The target was SarZ, an HTH-type transcriptional regulator: MNQTDLRLMNILGAFCFSVSDRVSAATNEALGMNASYPSALVQIGLFSNQLSSLESALSMGQSAATRLVQRLEEMGYVYKKRSPTDSRASTLHLTDKGMEEMQSIVQERYKVLGQIISPLSSQEQTVFLGLVSKILEGTVKDRQTSDSVCRLCDLTSCPQECCPAEPFK

The starting design was an 85-residue minibinder: MDKDKMFYVLWGSAKERAYELGLSRKEYKQLLYNLRQIVNLAEEGNYEEMERQIKKFARIMKKFGFSDEHIDEILRQLLEKIEKN

Structure prediction before any mutation:
Amino acid sequence: MNQTDLRLMNILGAFCFSVSDRVSAATNEALGMNASYPSALVQIGLFSNQLSSLESALSMGQSAATRLVQRLEEMGYVYKKRSPTDSRASTLHLTDKGMEEMQSIVQERYKVLGQIISPLSSQEQTVFLGLVSKILEGTVKDRQTSDSVCRLCDLTSCPQECCPAEPFK
Amino acid sequence: MDKDKMFYVLWGSAKERAYELGLSRKEYKQLLYNLRQIVNLAEEGNYEEMERQIKKFARIMKKFGFSDEHIDEILRQLLEKIEKN
């Protein structure tokens, strides 16, 4: 590996931390607490009808997910609903307050990511999208990794047949 | 109603049915994406393309096992919300 390759690796690593730190600051500040809360609201709003789905999406154990949901209920963001056809099943739902907070999280993330790429021209952003997509296709290889890297995505802008983070097209 | 709020209200109904059918996360993502495209097209006033996407959404729901009754109800709610905005 030559010096140009090593320089590229260092710059890539620095870029990843810069992006991750700025997104975390913007989304965690909205809730004022734990890094898992923004991801949990997005996942409950879009997918996680039950606790086990949330456990998988956030890569956490049952006890941690239970406590996370309890705190979100206490904050007025989430409620549970018992299935009328399976009394042992509970589904997770956002309150109106939780839905508004989820929308705010998604919007703040778009704003920060837009600011990060704004030094690039329109044409450079198209090239960047292609290169990042190629890297994701090569590195996101299983269901759990895919669900984890997408945990803050609204996914409504991503056609599933061509999503680079979807390994099983 | 705010377009994002309208979308998530409509998604809530489809999401609950998708859970009862045991759909995979990939199937959830497909429904999510198609519903968002319909709402975006309605906001843009592109009603011809919106109607094509509504038919596609109905076909996807049927492929995934939604009953005709549930499909009709979801589509009725969708069109009602669009008309009010």
């Amino acid at each position: 590996m030559n010096q140009t390759d090593l320089r590229l690796m260092n710059i890539l690593g620095a870029f990843c931390f810069s992006v991750s730190d700025r997104v975390s600051a913007a989304t965690n500040e909205a809730l004022g607490m734990n890094a898992s809360y923004p991801s949990a609201l997005v996942q409950i709003g879009l997918f996680s009808n039950q606790l086990s789905s949330l456990e998988s999406a956030l890569s956490m154990g049952q006890s941690a997910a239970t406590r996370l949901v309890q705190r979100l209920e206490e904050m007025g963001y989430v409620y549970k609903k018992r299935s009328p056809t399976d009394s042992r099943a509970s589904t997770l739902h956002l309150t109106d307050k939780g839905m508004e907070e989820m929308q705010s999280i998604v919007q703040e993330r778009y704003k920060v990511l837009g600011q990060i790429i704004s030094p690039l021209s329109s044409q450079e952003q198209t090239v960047f999208l292609g290169l990042v997509s190629k890297i994701l296709e090569g590195t996101v290889k299983d269901r759990q990794t895919s669900d984890s890297v997408c945990r803050l995505c609204d996914l409504t802008s991503c056609p599933q047949e061509c999503c680079p983070a979807e390994p099983f097209k | 109603m705010d377009k994002d709020k309208m979308f998530y209200v409509l998604w809530g109904s489809a999401k609950e049915r998708a859970y009862e059918l045991g759909l995979s996360r990939k199937e959830y993502k497909q429904l999510l994406y198609n519903l968002r495209q319909i709402v975006n097209l309605a906001e843009e006033g592109n009603y011809e393309e919106m109607e094509r996407q509504i038919k596609k959404f109905a076909r996807i729901m049927k492929k995934f096992g939604f009953s005709d009754e549930h499909i009709d109800e979801i589509l009725r709610q969708l069109l009602e919300k669009i008309e009010k905005n």

Two binder helices covered the site. Helix 1 lay against the target's Leu46, Asn49 and the helix carrying Met99 and Gln103, while helix 2 ran past the target's Phe47 and its loop from Leu155 to Gln160. All structures and effects here came from computation, not experiment. Each mutant was compared with the baseline, meaning the best design up to that point.

## Mutant 1: D4T+Y19V

Binder Asp4, just before helix 1, made a backbone hydrogen bond to target Gln103. Tyr19, in helix 1, packed against Asn49, Gln50 and Thr91 and hydrogen-bonded to Gln50. After D4T+Y19V, the binder was predicted to hold on more loosely than the baseline. Thr4 only packed against Gln103, and Val19 skimmed the Ser48 to Gln50 loop, probably too short to replace tyrosine's ring and hydroxyl.

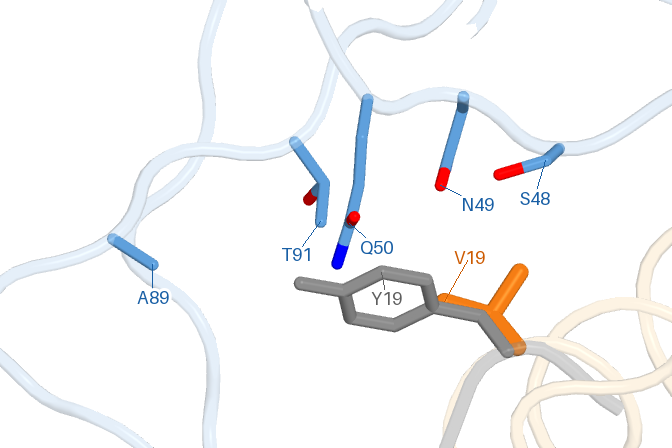
Y19V near target Asn49, Gln50 and Thr91, with the old side chain gray, the new one orange and target residues blue. In every panel, a dashed line is a polar contact in that particular model; only those that persist from model to model count as bonds in the text.

## Mutant 2: F7V+E16N+L32Q

Binder Phe7 rested on target Thr156, Glu16 formed a salt bridge with Lys81, and Leu32, in helix 2, packed against Leu46. The predicted binding verdict was strongly unfavorable. Val7 still reached Thr156, Asn16 hydrogen-bonded to Asn49 and His93, and Gln32 to the Leu46 backbone. These bonds apparently could not repay a lost charge pair and reduced hydrophobic bulk.

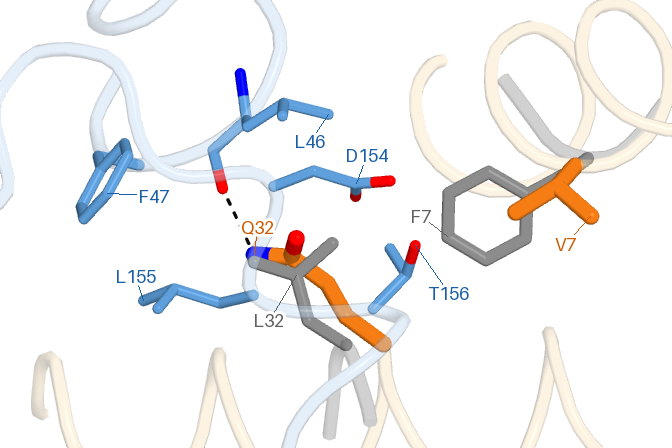
L32Q and F7V beside target Leu46, Phe47 and Thr156.

## Mutant 3: R25Y+K29R

On helix 2, Arg25 and Lys29 both packed against target Phe47 and formed salt bridges with Asp147. Arg25 also hydrogen-bonded to Gln43, while Lys29 paired with Glu166 and sat near the like-charged Arg143. This mutant's modelled binding underperformed the baseline. Tyr25 stayed on Phe47 and Arg29 bonded to the Cys158 backbone, but the salt bridges vanished, a likely cost.

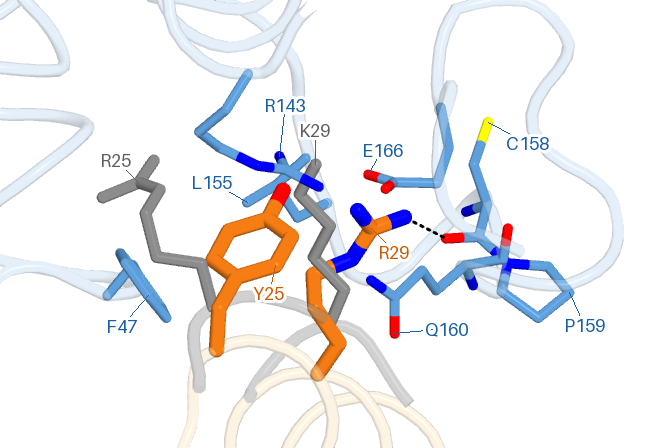
K29R and R25Y among target Phe47, Arg143, Cys158 and Glu166.

## Mutant 4: Y8M+K15E

Binder Tyr8 nestled among target Leu46, Met99, Met102 and Gln103. Lys15, further along helix 1, hydrogen-bonded to the Ile44 backbone and lay against Leu46 and Asn49. With both replaced, the predicted grip was far weaker, and no reliable complex emerged. Glutamate cannot donate a hydrogen bond to a backbone carbonyl, and methionine lacks a flat ring, so either could have been responsible.

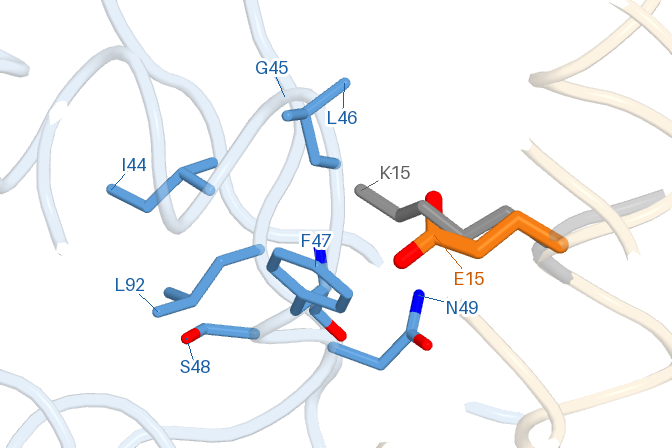
K15E, laid onto the earlier design's pose, near target Ile44, Leu46 and Asn49.

## Mutant 5: L32A+Y33E

Binder Leu32 touched target Leu46, and its neighbor Tyr33 lay along Thr156, Ser157, Cys158 and Pro159. The computed verdict on binding was unfavorable. Ala32 only brushed Thr156, and Glu33 hardly reached Cys158. Removing both large side chains probably left helix 2 with too little packing against this uncharged stretch.

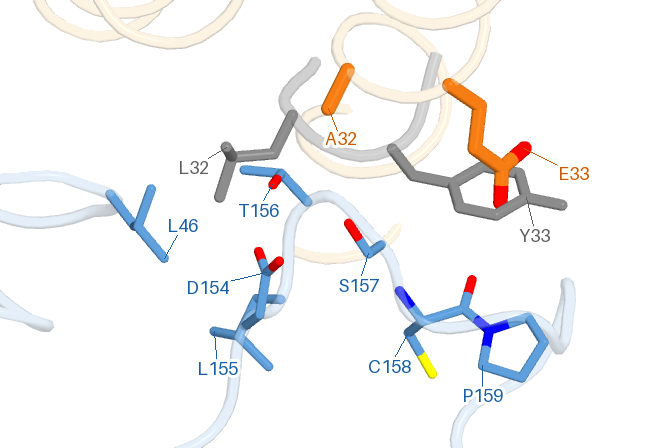
Y33E and L32A facing target Leu46 and the loop from Asp154 to Pro159.

## Mutant 6: K26R+Y28H+Y33L

Binder Lys26 hydrogen-bonded to the backbone of target Phe168, Tyr28 packed against Phe47 and bonded to Asn49, and Tyr33 covered Thr156 to Pro159. Predicted binding fell short of the baseline. Arg26 and His28 kept only faint contact with Phe168 and Phe47 respectively, and Leu33 shifted to Leu155 and Gln160. The smaller replacements plausibly lacked the tyrosines' reach.

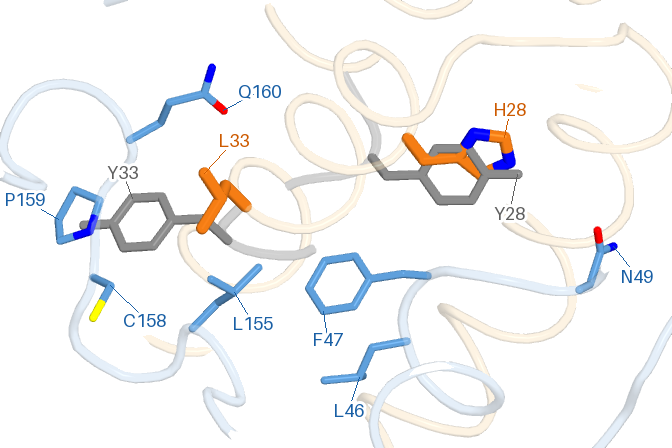
Y33L and Y28H near target Phe47, Asn49, Leu155 and Gln160.

## Mutant 7: K5R+Y8R+K15T

Binder Lys5 grazed target Gln103, Tyr8 sat between Leu46 and the methionines, and Lys15 reached the Ile44 backbone. The mutant was expected to hold on far more loosely than the baseline and could not be placed with confidence. Arginine at position 8 would bring charge into a largely hydrophobic patch, while threonine at 15 was probably too short to reach Ile44.

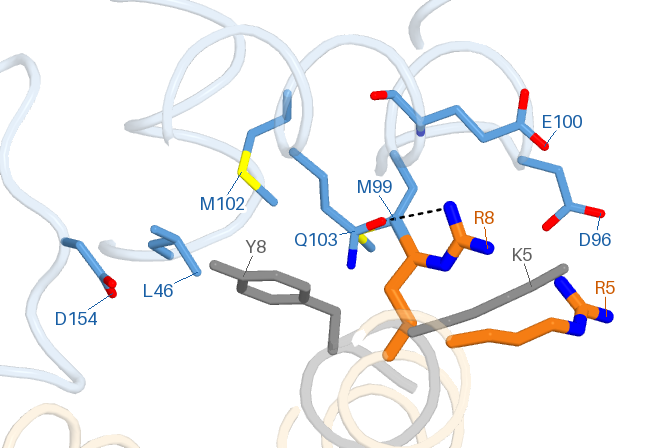
Y8R and K5R by target Leu46, Met99, Met102 and Gln103.

## Mutant 8: D4S+Y28R

Binder Asp4 contacted target Gln103 through a backbone hydrogen bond, and Tyr28 spanned Phe47 and Asn49. Here the predicted verdict was heavily unfavorable, with no dependable binding mode. Serine could in principle keep a backbone bond, so losing the ring against Phe47 seemed the likelier cause, though neither substitution was tested alone.

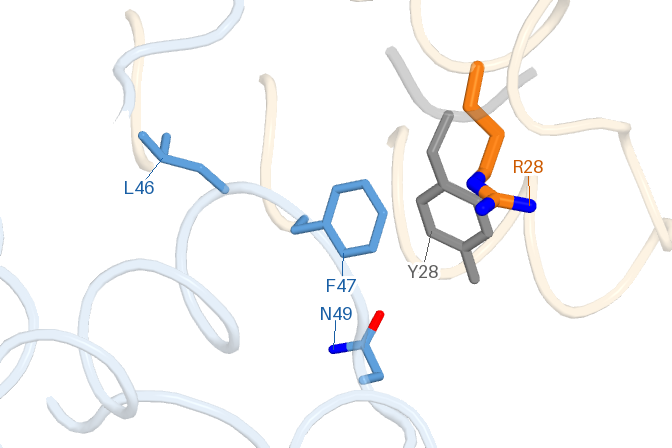
Y28R next to target Leu46, Phe47 and Asn49.

## Mutant 9: K26R+Q30Y

Binder Lys26 bonded to the backbone of target Phe168, while Gln30, one turn along helix 2, scarcely met Gln160. This mutant's predicted binding outperformed the baseline, and both substitutions were carried forward. Arg26 made only light contact with Arg143, Glu166 and Lys169, and Tyr30 packed against Glu161. The ring may have added useful surface at the rim, but these modest contacts did not clearly explain the gain.

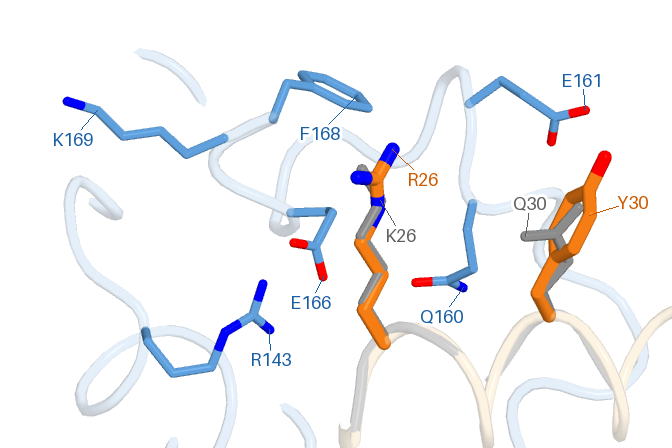
K26R and Q30Y near target Arg143, Glu161, Glu166 and Lys169.

## Mutant 10: K15L+R36L

In the new baseline, binder Lys15 bonded to the target's Ile44 backbone and lay along Gly45, Leu46, Phe47 and Asn49. Arg36, on helix 2, rested on Thr156. After K15L+R36L, the modelled hold was far looser, and no trustworthy arrangement was found. Leucine offered hydrophobic surface but no amine for Ile44, which may have mattered, although R36L could also have contributed.

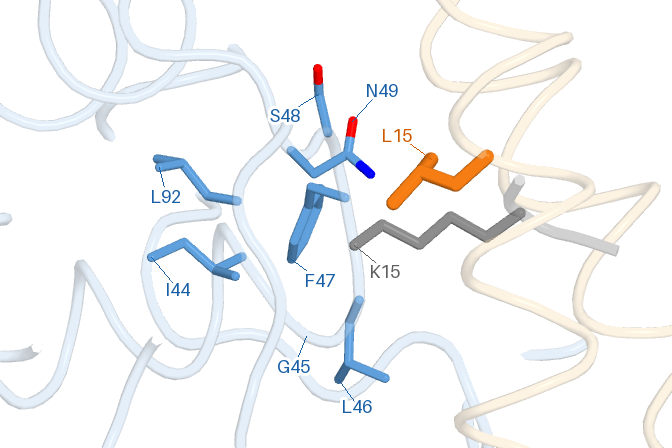
K15L against the target stretch from Ile44 to Asn49.

## Mutant 11: K5R+F7W+R36I

Binder Lys5 lay just within reach of target Gln103, and Phe7 and Arg36 both packed against Thr156. The predicted verdict was again strongly unfavorable, leaving no credible complex to inspect. Bulky tryptophan and branched isoleucine might have crowded Thr156, but that remained a guess.

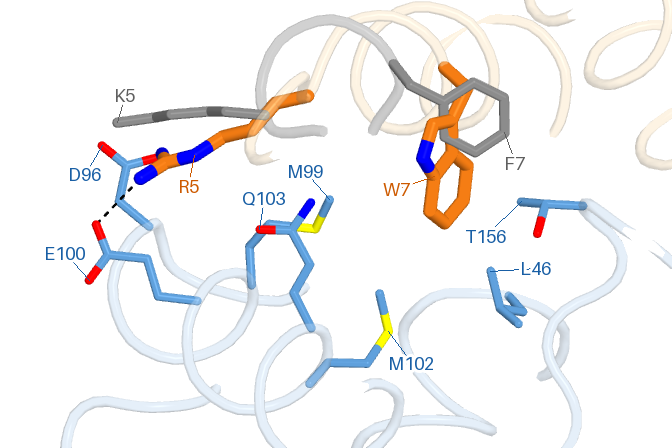
K5R and F7W with target Glu100, Gln103 and Thr156.

## Mutant 12: Y8F+K29W

Binder Tyr8 occupied the target's Leu46 and methionine patch. Lys29 touched Phe47, Leu155 and Gln160 and paired with Asp147 and Glu166. Computed binding paralleled the baseline, which stayed in place. Phe8 kept the same packing partners. Trp29 gave up the salt bridges but bonded to the Leu155 and Cys158 backbones and packed against Cys163 and Glu166, while binder Trp11 and Lys15 lost their packing on Leu46. Gains and losses seemingly cancelled.

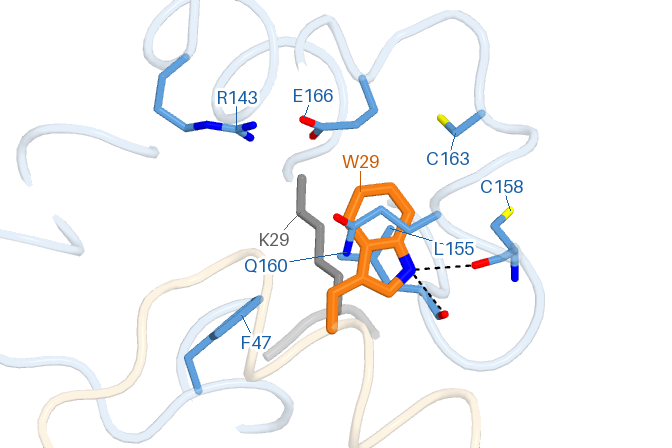
K29W among target Leu155, Cys158, Cys163 and Glu166.

## Mutant 13: Y8F+Y19F+R36H

Binder Tyr8 packed around target Leu46 and Met99, Tyr19 hydrogen-bonded to Gln50, and Arg36 leaned on Thr156. The mutant was predicted to grip less tightly than the baseline. All three replacements kept their packing, but Phe19 could not bond to Gln50, and binder Tyr28 lost contact with Asn49. As with Y19V, this suggested that the hydroxyl at 19 was useful.

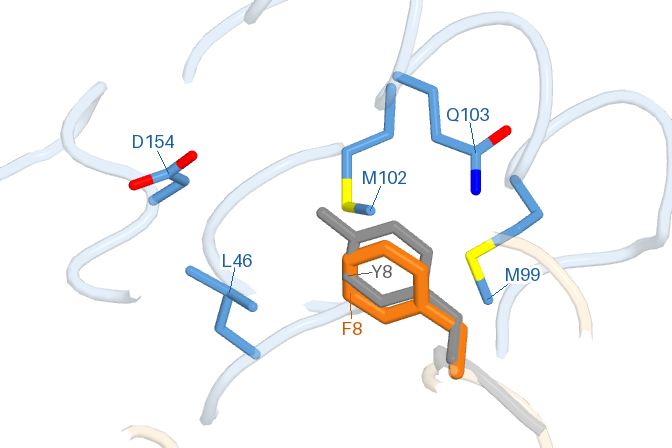
Y8F amid target Leu46, Met99, Met102 and Gln103.

## Mutant 14: K5Y+Y8F

Binder Lys5 made glancing contact with target Gln103, one turn from where Tyr8 met Leu46, Met99, Met102 and Gln103. The modelled verdict was unfavorable. Tyr5 now packed against Met99 and Phe8 kept its partners, though binder Lys15 and Tyr28 stopped packing against Asn49. The contacts at the substituted positions did not account for the decline.

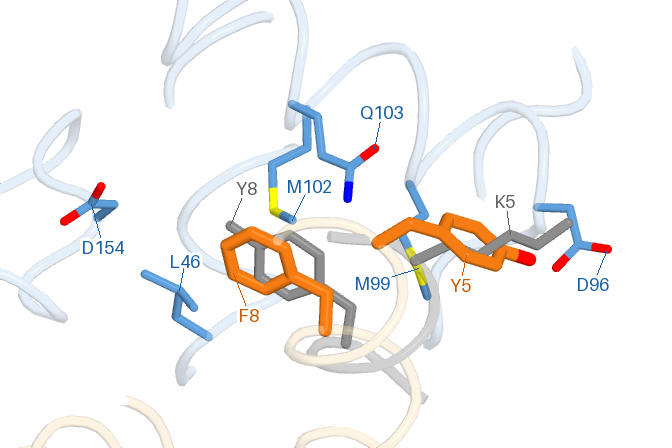
Y8F and K5Y alongside target Leu46, Met99 and Gln103.

## Mutant 15: K5Y+G12A+R36S

Binder Lys5 hardly engaged target Gln103, Gly12 in helix 1 had no consistent partner, and Arg36 packed against Thr156. Predicted binding far outperformed the baseline, and all three substitutions were kept. Tyr5 hydrogen-bonded to Asp96 and packed against Met99 and Glu100, Ala12 brushed Met99, and Ser36 bonded to the Thr156 backbone. Binder Tyr8 also gained a hydrogen bond to Asp154.

Alanine may have steadied the helix, and compact serine may have let Thr156 settle closer. Since K5Y also appeared in mutant 14, which lost ground, the credit belonged to the combination.

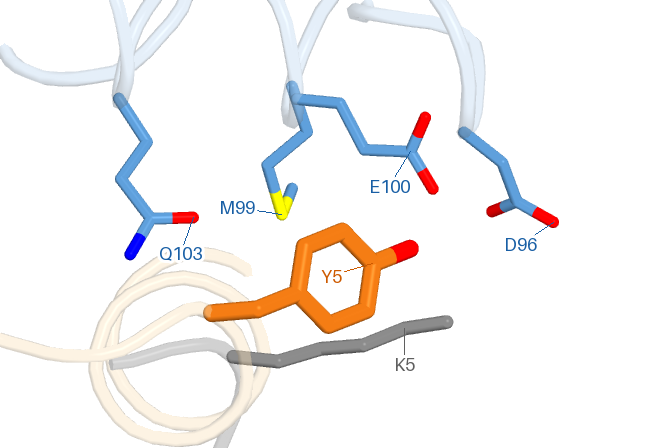
K5Y facing target Asp96, Met99, Glu100 and Gln103.

## Mutant 16: Y19I+K29W+S36R

Binder Tyr19 now packed against target Asn49, Pro84 and Thr91 and bonded to Gln50 and Ser83. Lys29 touched Phe47, Leu155 and Gln160, and Ser36 bonded to the Thr156 backbone. After these substitutions, the expected hold was far looser than the baseline's. Ile19 kept only Asn49, Arg36 bonded to Thr156 but no longer to its backbone, and Trp29 again bonded to the Leu155 and Cys158 backbones. Because K29W had been tolerated in mutant 12, positions 19 and 36 were the likelier causes.

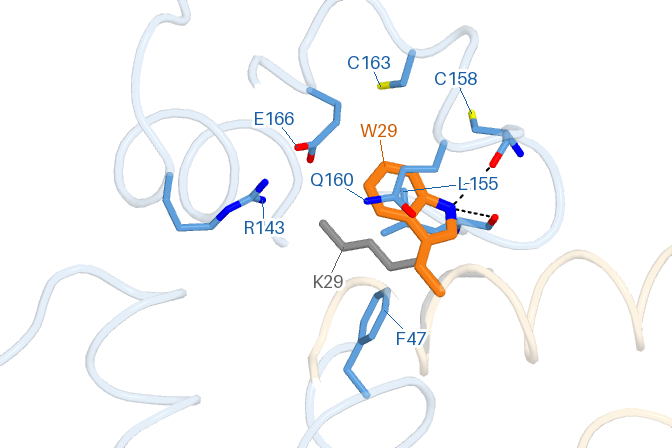
K29W near target Phe47, Leu155, Cys158 and Cys163.

## Mutant 17: E16L+R25N+Y28D

Binder Glu16 paired with target Lys81, Arg25 with Asp147, and Tyr28 lay against Phe47 and Asn49. The computed verdict was sharply unfavorable, and the binder had no convincing placement. Removing both salt bridges and an aromatic ring together was probably too much, though their shares could not be separated.

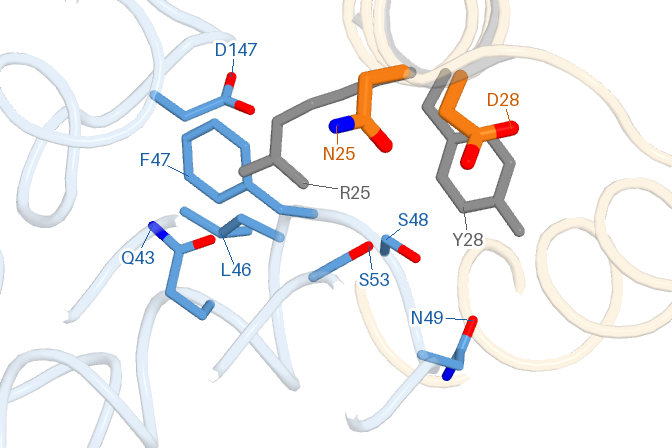
R25N and Y28D near target Gln43, Phe47, Asn49 and Asp147.

## Mutant 18: V9R+K29W

Binder Val9, in helix 1, just brushed target Met99, and Lys29 packed against Phe47, Leu155 and Gln160. The mutant's predicted binding underperformed the baseline. Arg9 packed against Met99, and Trp29 bonded to the Cys158 backbone but left Phe47. Binder Leu32 also lost Phe47, and Tyr19 its bond to Gln50, so the added bulk may have disturbed contacts elsewhere.

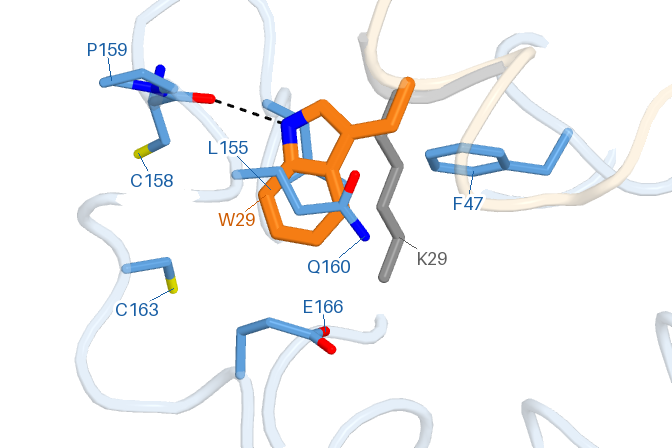
K29W beside target Leu155, Cys158, Gln160 and Cys163.

## The final design

Mutant 15 was the best overall, carrying K5Y+G12A+K26R+Q30Y+R36S. It had a confidently modelled interface and was predicted to bind far better than the starting design.

Its sequence was: MDKDYMFYVLWASAKERAYELGLSRREYKYLLYNLSQIVNLAEEGNYEEMERQIKKFARIMKKFGFSDEHIDEILRQLLEKIEKN

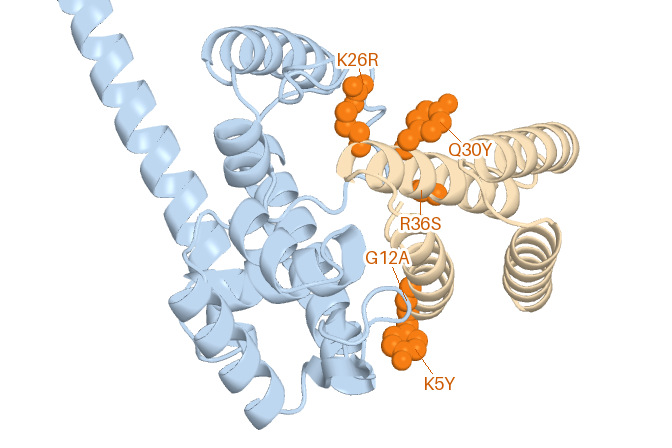
The whole final complex, with the target pale blue, the binder pale orange and side chains that differ from the start as orange spheres.

## What this target wanted

Substitutions always came in groups, so these preferences were inferences. On binder helix 1, the predictions favored an aromatic ring at 8, preferably tyrosine, against the target's Leu46 and methionines. They also favored Lys15 reaching the Ile44 backbone, Glu16 opposite Lys81, and Tyr19 offering both ring and hydroxyl to the Asn49 and Gln50 loop. Trp11, never substituted, packed against Leu46 and bonded to its backbone.

On helix 2, they favored Arg25 opposite target Asp147, Tyr28 across Phe47 and Asn49, hydrophobic Leu32, and Tyr33 along Thr156 to Pro159. Gains came around this core, from Arg26 with Tyr30, and from Tyr5 with Ala12 and a small polar Ser36.

The predictions argued against replacing Lys15, shrinking the core tyrosines or swapping them for charged residues, and putting branched hydrophobic side chains at 36. Extra contacts were not enough by themselves: tryptophan at 29 added them repeatedly, yet no mutant carrying it was predicted to beat its baseline.